# Nanobody substitutions against a CRM domain-containing protein

The target is a CRM domain-containing protein from an endosymbiont of Galathealinum brachiosum.

Target sequence: MPLSKPQMKHLVSLTHNLKAVIMIGQNGLTENILKELEIALDFHELVKIKIASGDKGTLNQIIEQLIHKTSAEKVKAIGKTLTLFRRNTQKPKIDLPKR

Starting nanobody, numbered sequentially along the chain: QVQLVESGGGLVQAGGTLKLSCAASGSIGEILLMAWYRQAPGKQRELVASIYFGGRKDYADSVKGRFTISKDNAENTLYLRMNSLKPEDTAVYYCKAVIYRSDRFEYYWGQGTQVTVSS

A model of the two together, with the target as the first chain:
Amino acid sequence: MPLSKPQMKHLVSLTHNLKAVIMIGQNGLTENILKELEIALDFHELVKIKIASGDKGTLNQIIEQLIHKTSAEKVKAIGKTLTLFRRNTQKPKIDLPKR
Amino acid sequence: QVQLVESGGGLVQAGGTLKLSCAASGSIGEILLMAWYRQAPGKQRELVASIYFGGRKDYADSVKGRFTISKDNAENTLYLRMNSLKPEDTAVYYCKAVIYRSDRFEYYWGQGTQVTVSS
């Protein structure tokens, strides 16, 4: 079930104080980084990622790959920073407002 | 500091069953993932099975339907139940834990336990 507008707005508000826990360097998206992102999404649900890129095209390709491989929702993408959300239905962590 | 100690390895006939254990001790904190890896002679270490904080389980294709990963959170013990063992399952099996602490991931490995499957 997709996030409602109030739910997305709530998640966006949380990104302001969020620290990046995943760093993607100039070598791009690796299997180890994907494994770390899966672990982080499962535990935190809302994850900020820093992406060092040489150009805008490479940045956009990495973002598309991350979303595709994790099935996470894009919450915010500004500059070199991407924030993703994926609900853990077994052990939810973030309180979402009513739909 | 976290220590991981594997046990339950040994020699078993093809078609047999083994149950591996991995006890975690020390300053454990939040365990985000525990996993079993294995390394056969002359091969790279490979992921066998993992269990995430939320309970999601992933298996290598080669062991699906035969192996079961589980965790006892009260005792911080990871298990691998291996059914229908084959000679190609022969390897040293390693326990891995991923812990989130001080805004970073910390990685811990056990010393390994030998599993040998004879034909």
């Amino acid at each position: 079930m997709p996030l409602s507008k109030p739910q997305m707005k709530h998640l966006v508000s949380l990104t302001h104080n969020l620290k990046a826990v995943i760093m993607i360097g100039q070598n791009g998206l690796t299997e180890n980084i994907l494994k770390e992102l899966e672990i982080a999404l499962d535990f935190h649900e809302l994850v900020k990622i820093k992406i060092a890129s040489g150009d805008k095209g490479t940045l956009n390709q990495i973002i598309e790959q991350l979303i595709h491989k994790t099935s996470a929702e894009k919450v915010k993408a500004i500059g070199k920073t991407l924030t993703l959300f994926r609900r853990n239905t077994q052990k939810p962590k973030i309180d979402l407002p009513k739909r | 500091q976290v220590q991981l100690v594997e046990s339950g390895g040994g020699l078993v006939q093809a078609g047999g069953t083994l149950k591996l254990s991995c006890a975690a001790s020390g300053s454990i904190g939040e365990i985000l993932l525990m996993a079993w890896y294995r390394q056969a002679p002359g091969k790279q270490r490979e992921l066998v099975a993992s269990i995430y904080f939320g309970g999601r389980k992933d298996y290598a294709d080669s062991v699906k339907g035969r192996f079961t990963i589980s965790k006892d959170n009260a005792e911080n013990t990871l298990y691998l139940r291996m059914n229908s063992l084959k000679p190609e399952d022969t390897a040293v099996y390693y326990c891995k834990a991923v812990i989130y602490r001080s805004d970073r991931f910390e990685y811990y490995w056990g010393q390994g336990t030998q599993v040998t499957v004879s034909s």

All structures and binding effects described here come from computational prediction, not from measurement at the bench.

## Val98 to Thr

Changing the nanobody's Val98 to Thr leaves predicted binding about the same. In CDR3, valine rests against Ile39 on a target helix, whereas the similarly shaped but more polar threonine only grazes it. This contact therefore seems to contribute little. The starting design remains the template, the best design so far and the basis for each new candidate.

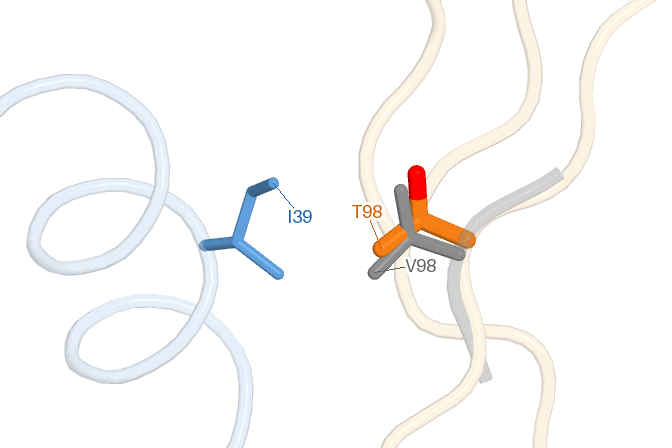
Val98 to Thr beside target Ile39, with the old side chain in gray, the new one in orange and the target in blue. In every panel, a dashed line is a polar contact in that particular model; the text goes by what most predictions agree on, which may be fewer bonds.

## Glu30 to Tyr

Glu30 to Tyr, in CDR1, is strongly disfavored by the calculation. Glutamate lies against the target's Phe43, but with tyrosine the complex has no reliable predicted arrangement. A rigid ring may fit poorly where a flexible, charged side chain sat. The template keeps Glu30.

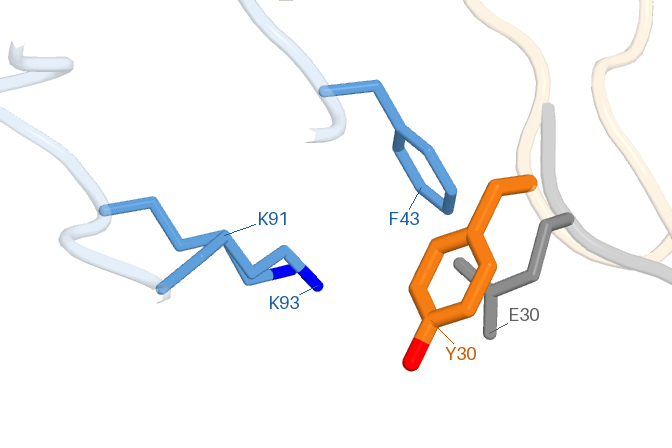
Glu30 to Tyr with target Phe43, Lys91 and Lys93.

## Leu32 to Met

With CDR1 Leu32 changed to Met, the candidate comes out far ahead in the prediction. Both side chains contact the target's Ile39 and Phe43, but unbranched methionine may mold itself better to this hydrophobic patch. Nearby, the binder's Glu30 gains a salt bridge to target Lys93, and the binder's Phe53 now touches that lysine too. This candidate becomes the template.

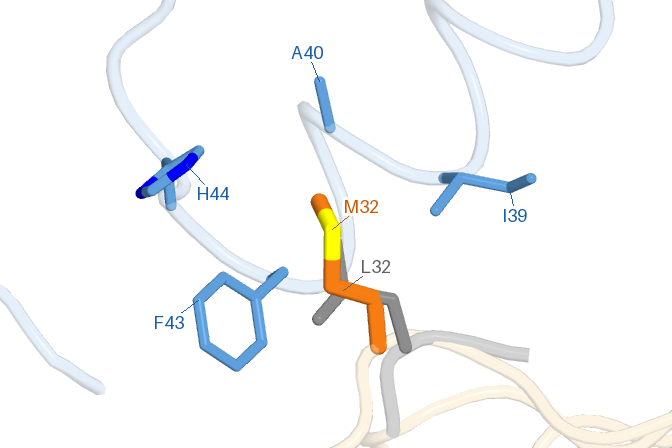
Leu32 to Met with target Ile39, Ala40, Phe43 and His44.

## Phe53 to Tyr

The calculation is essentially indifferent to Phe53 to Tyr in CDR2. Either residue makes backbone hydrogen bonds with the target's Asp42 and Lys91 and lies against its Phe43, Lys91 and Lys93. The added hydroxyl appears tolerated but finds no new partner, and the template is unchanged.

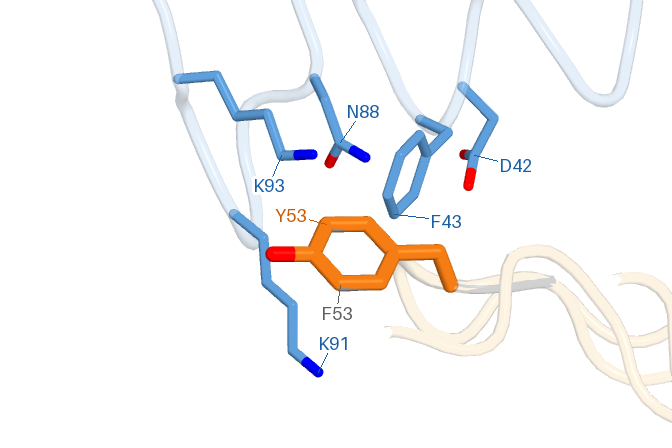
Phe53 to Tyr with target Asp42, Phe43, Asn88, Lys91 and Lys93.

## Gly54 to Ala, Tyr100 to Asn and Tyr107 to Gly

A candidate combining Gly54 to Ala, Tyr100 to Asn and Tyr107 to Gly is expected to be a much weaker binder. In the template, Gly54 in CDR2 makes a backbone hydrogen bond with target Asp42. In CDR3, Tyr100 covers target Val21 and His44, and Tyr107 hydrogen-bonds to target Glu36. The candidate settles into no convincing placement. Losing both rings is a plausible cause, but the substitutions cannot be judged separately, and none is kept.

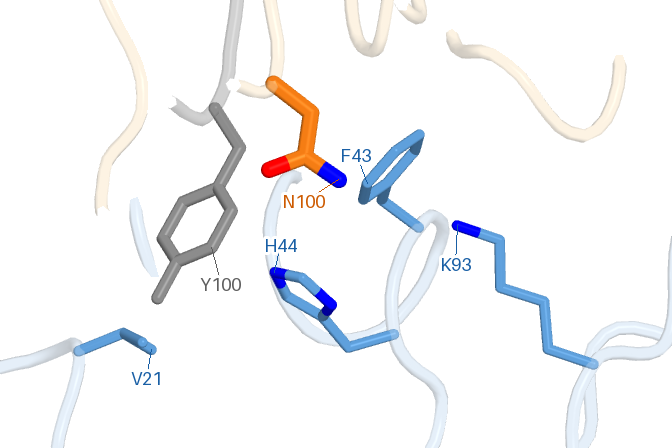
Tyr100 to Asn, overlaid on the template's pose, with target Val21, Phe43, His44 and Lys93.

## Tyr52 to Ile

Tyr52 to Ile is computed to be highly unfavorable. This CDR2 tyrosine spans Glu38, Ile39 and Asp42 on the target helix, and with isoleucine no dependable binding mode emerges. A shorter, branched side chain probably cannot replace the ring's broad, flat surface. Tyr52 stays.

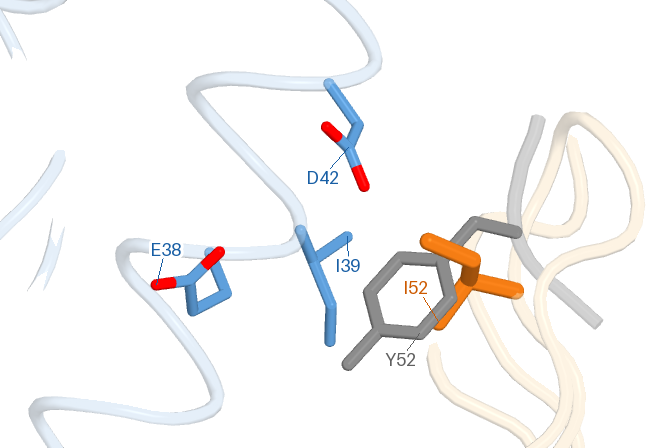
Tyr52 to Ile with target Glu38, Ile39 and Asp42.

## Glu30 to Trp

Putting Trp in place of Glu30 leaves the candidate far behind in the prediction. The template's glutamate touches target Phe43 and pairs with target Lys93, while the tryptophan version cannot be placed with confidence. Tyrosine fares just as poorly in a design without that salt bridge, so aromatic bulk may matter more than the lost pairing. Glu30 is retained.

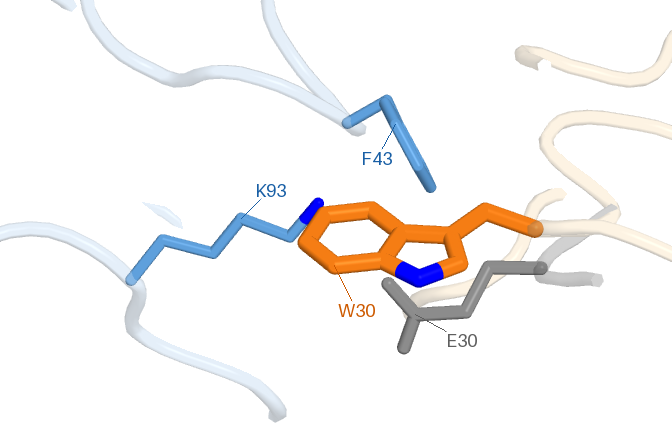
Glu30 to Trp, overlaid on the template's pose, with target Phe43 and Lys93.

## Phe53 to Asn

The calculation heavily disfavors Phe53 to Asn. Asparagine still touches target Phe43 and hydrogen-bonds to target Lys91, but the backbone hydrogen bonds and the packing against Lys91 and Lys93 disappear. Other binder residues shift as well: Glu30 trades target Lys93 for Lys91, Tyr100 leaves target His44, and Phe105 picks up target Val21. The ring at 53 seems to help seat the wider interface, and the template keeps it.

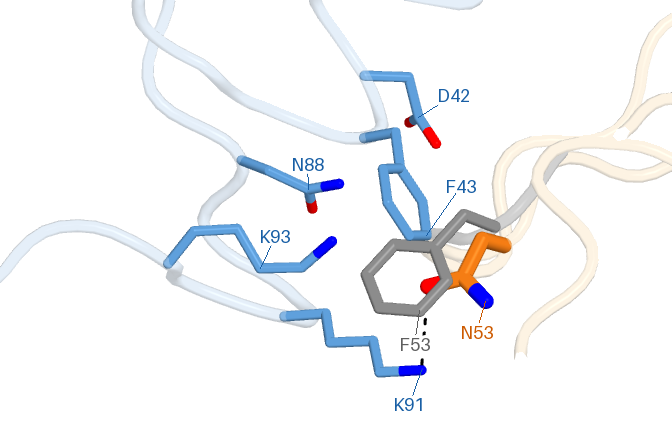
Phe53 to Asn with target Asp42, Phe43, Asn88, Lys91 and Lys93.

## Phe53 to Gln

Phe53 to Gln is expected to give a far weaker binder. Phenylalanine lies against target Phe43 and the Lys91 and Lys93 loop, whereas glutamine yields no trustworthy model of the complex. Although longer than asparagine, it apparently cannot stand in for an aromatic face either. The substitution is dropped.

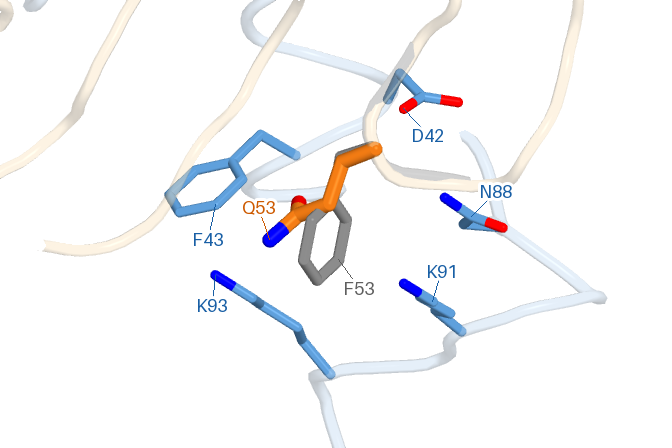
Phe53 to Gln, overlaid on the template's pose, with target Asp42, Phe43, Asn88, Lys91 and Lys93.

## Met32 to Lys, Tyr52 to Asn and Phe105 to Val

Together, Met32 to Lys, Tyr52 to Asn and Phe105 to Val are computed to be very unfavorable, and the candidate's position on the target becomes uncertain. Lysine brings a charge to the residue that faces target Ile39 and Phe43. Asparagine removes the ring lying along the target helix, and valine shrinks a CDR3 side chain that reaches target Ile22, Glu36 and Ala40. Any of these could contribute, and the template stands.

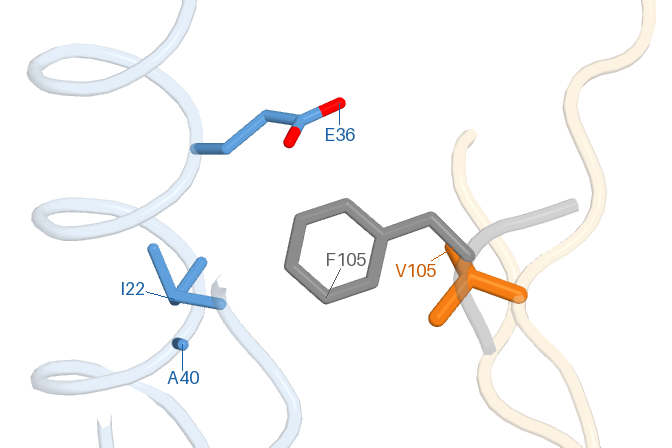
Phe105 to Val, overlaid on the template's pose, with target Ile22, Glu36 and Ala40.

## Tyr100 to Trp

Tyr100 to Trp is favored by the calculation. The template's tyrosine contacts target Val21 and His44, and tryptophan holds both while also reaching Phe43. Its larger ring system probably covers more of the surface between the target's helix and the Val21 loop. Trp100 joins Met32 in the template.

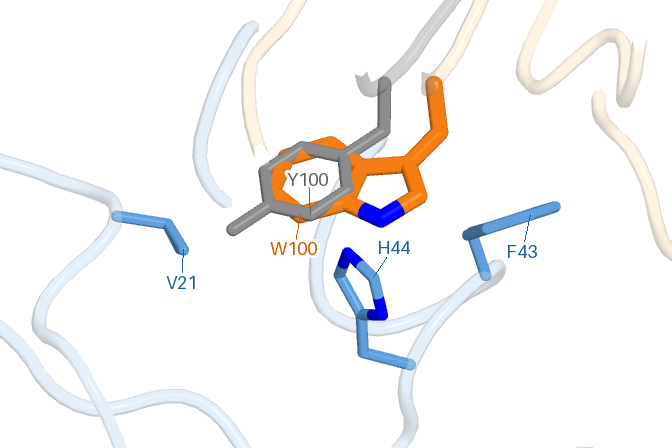
Tyr100 to Trp with target Val21, Phe43 and His44.

## Ile28 to Ser, Leu33 to Tyr and Phe53 to Tyr

The combination of Ile28 to Ser, Leu33 to Tyr and Phe53 to Tyr comes out ahead in the prediction. Position 28 in CDR1 makes no lasting target contact in either form. Leu33, in the same loop, touches only target Ile39, while Tyr33 also lies along target Lys35 and hydrogen-bonds to it. Tyr53 keeps the contacts of phenylalanine except with target Lys93, which also loses its salt bridge to the binder's Glu30.

Phe53 to Tyr alone is neutral in an earlier template, so Tyr33 is a plausible source of the gain, though this candidate does not isolate it. All three substitutions enter the template.

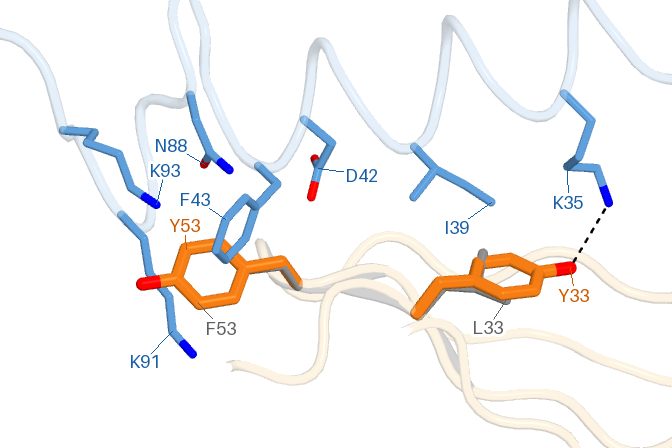
Leu33 to Tyr and Phe53 to Tyr with target Lys35, Ile39, Asp42, Phe43, Asn88, Lys91 and Lys93.

## Met32 to Leu, Tyr52 to Phe and Trp100 to Tyr

Making Met32 to Leu, Tyr52 to Phe and Trp100 to Tyr at once is expected to produce a much weaker binder. Leu32 and Phe52 keep the same target partners as the residues they replace, while Tyr100 holds target Phe43 and His44 but loses Val21. The changes at 32 and 100 each undo an earlier gain, which may account for the drop and leaves the value of the Tyr52 hydroxyl unknown. None is carried forward.

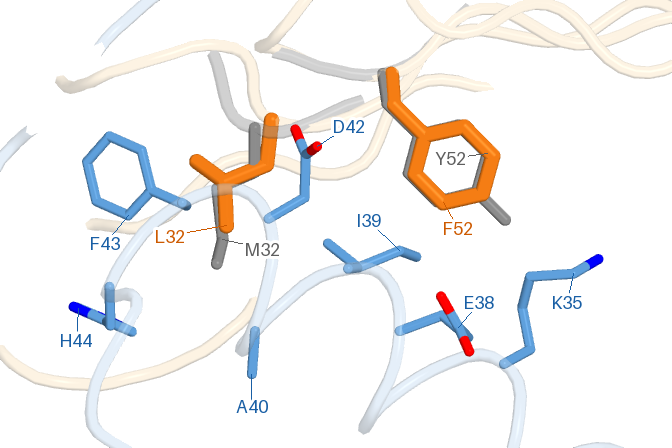
Tyr52 to Phe and Met32 to Leu with target Lys35, Glu38, Ile39, Ala40, Asp42, Phe43 and His44.

## Phe105 to Leu

Phe105 to Leu comes out roughly level with the template in the prediction. Leucine stays against target Glu36 but gives up the ring's contacts with Ala40 and with Ile22 on a target strand. Those contacts appear dispensable here. With no clear gain, Phe105 remains.

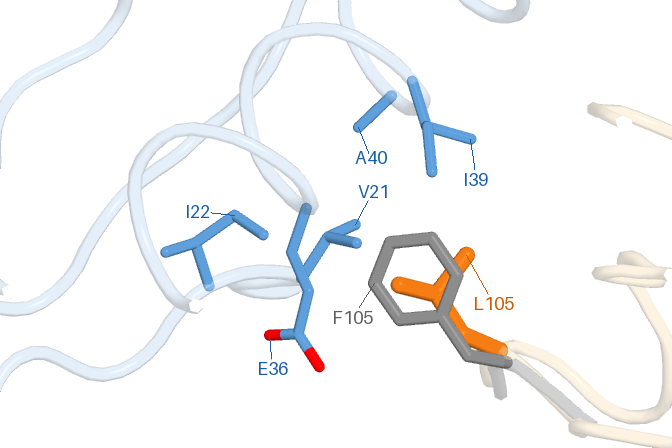
Phe105 to Leu with target Val21, Ile22, Glu36, Ile39 and Ala40.

## Arg56 to His

Arg56 to His, in CDR2, is sharply disfavored by the calculation. Arginine forms a salt bridge with target Glu38, despite sitting near the like charge of target Arg86. With histidine, which is shorter and mostly neutral, no credible binding arrangement is found. The salt bridge seems to outweigh any repulsion, and Arg56 stays.

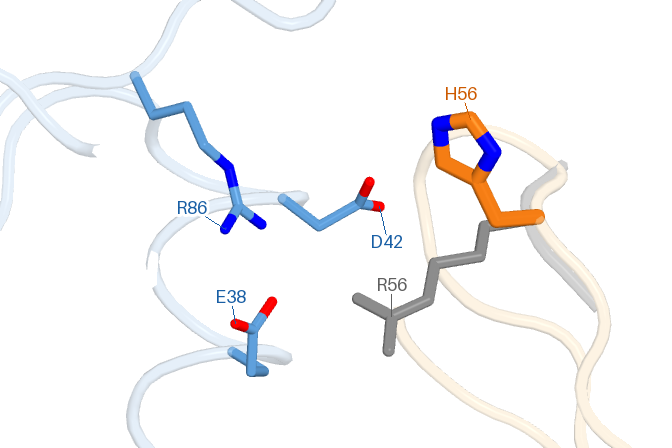
Arg56 to His, overlaid on the template's pose, with target Glu38, Asp42 and Arg86.

## Tyr52 to Val

Exchanging Tyr52 for Val puts the candidate far behind in the prediction. Tyrosine's packing across target Glu38, Ile39 and Asp42 gives way to a poorly defined complex. The result echoes isoleucine and suggests that hydrophobicity without the ring's reach is not enough. The template keeps tyrosine.

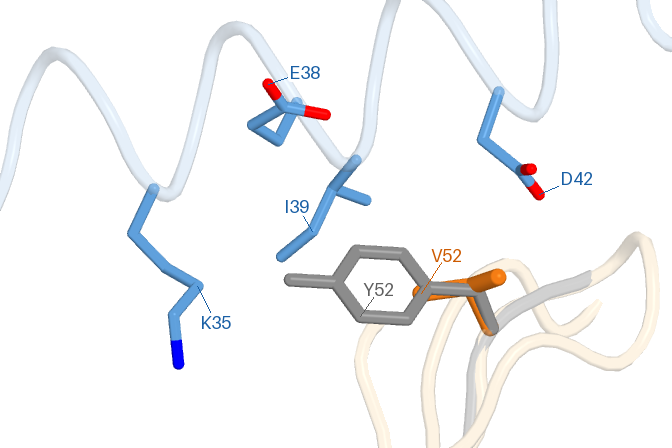
Tyr52 to Val, overlaid on the template's pose, with target Lys35, Glu38, Ile39 and Asp42.

## Tyr33 to Asn

Tyr33 to Asn is computed to be unfavorable. Asparagine still touches target Ile39 but loses both the packing and the hydrogen bond with target Lys35, probably because it is too short. This supports a contribution from Tyr33, which is retained.

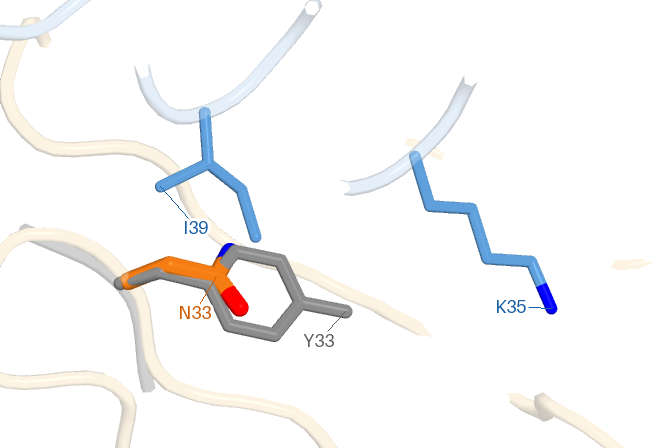
Tyr33 to Asn with target Lys35 and Ile39.

## Met32 to Ile, Trp100 to Tyr and Phe105 to Leu

The calculation strongly disfavors the set of Met32 to Ile, Trp100 to Tyr and Phe105 to Leu. Ile32 still meets target Ile39 and Phe43, but Tyr100 loses target Val21, and Leu105 is left just brushing target Glu36. Since Leu105 alone is neutral, suspicion falls on the branched residue at 32 and the smaller ring at 100, although their shares are unresolved. The template is unchanged.

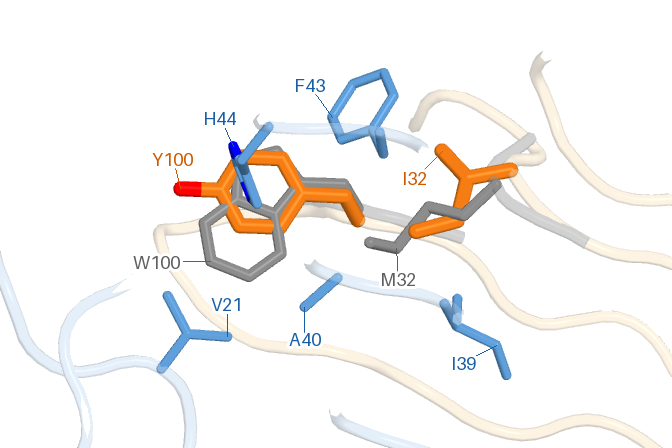
Met32 to Ile and Trp100 to Tyr with target Val21, Ile39, Ala40, Phe43 and His44.

## Met32 to Leu, Tyr53 to Ala and Gly54 to Ser

With Met32 to Leu, Tyr53 to Ala and Gly54 to Ser, the candidate is expected to be a far weaker binder. Leu32 still contacts target Ile39 and Phe43. Ala53 preserves the backbone hydrogen bonds but no longer packs against target Phe43 or Lys91. Ser54 keeps the backbone bond to target Asp42 and adds a side-chain one. That addition does not appear to offset losing methionine and the ring, though serine's own effect is unknown. None is kept.

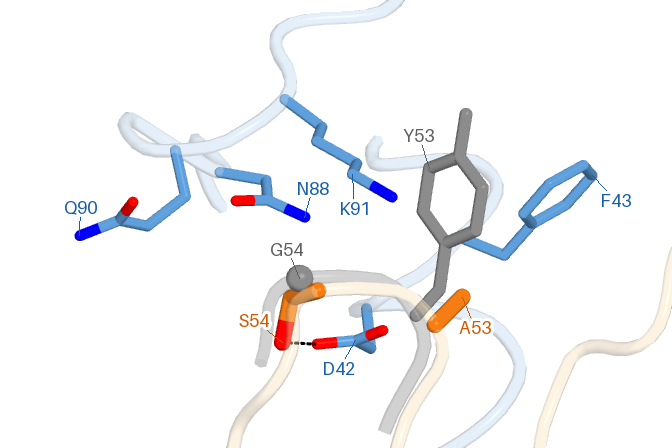
Tyr53 to Ala and Gly54 to Ser with target Asp42, Phe43, Asn88, Gln90 and Lys91.

## The resulting design

The best design carries Ile28 to Ser, Leu32 to Met, Leu33 to Tyr, Phe53 to Tyr and Tyr100 to Trp. It comes out far ahead of the starting nanobody in the prediction, and its interface is modelled with confidence.

Final sequence: QVQLVESGGGLVQAGGTLKLSCAASGSSGEIMYMAWYRQAPGKQRELVASIYYGGRKDYADSVKGRFTISKDNAENTLYLRMNSLKPEDTAVYYCKAVIWRSDRFEYYWGQGTQVTVSS

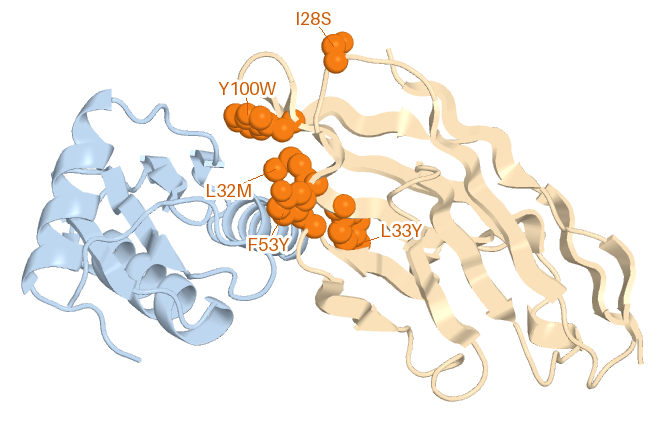
The whole final complex, with the target in pale blue, the binder in pale orange and side chains that differ from the start as orange spheres.

## What this target wants from a binder

The predictions favor close coverage of the target helix from Lys35 to His44, especially Ile39 and Phe43. On the binder, flexible Met32 suits that hydrophobic patch better than leucine, and Trp100 bridges target Val21, Phe43 and His44 better than tyrosine. Position 52 appears to need a broad ring along the helix. Position 53 takes Phe or Tyr against target Phe43 and Lys91, with backbone hydrogen bonds from 53 and 54 reaching target Asp42.

Among the polar contacts, the predictions favor the binder's Arg56 paired with target Glu38 and its Tyr33 reaching target Lys35. Binder Tyr107 hydrogen-bonds to target Glu36, but is never tested alone. Binder positions 98 and 105 are more forgiving, accepting Thr and Leu respectively.

On the binder, the predictions argue against bulky aromatics at 30, branched aliphatic residues at 52, amides at 53, asparagine at 33 and histidine at 56. Overall, they favor side chains with the shape and reach to cover the helix and its neighboring loops, and hydrogen bonds alone do not seem to replace that packing.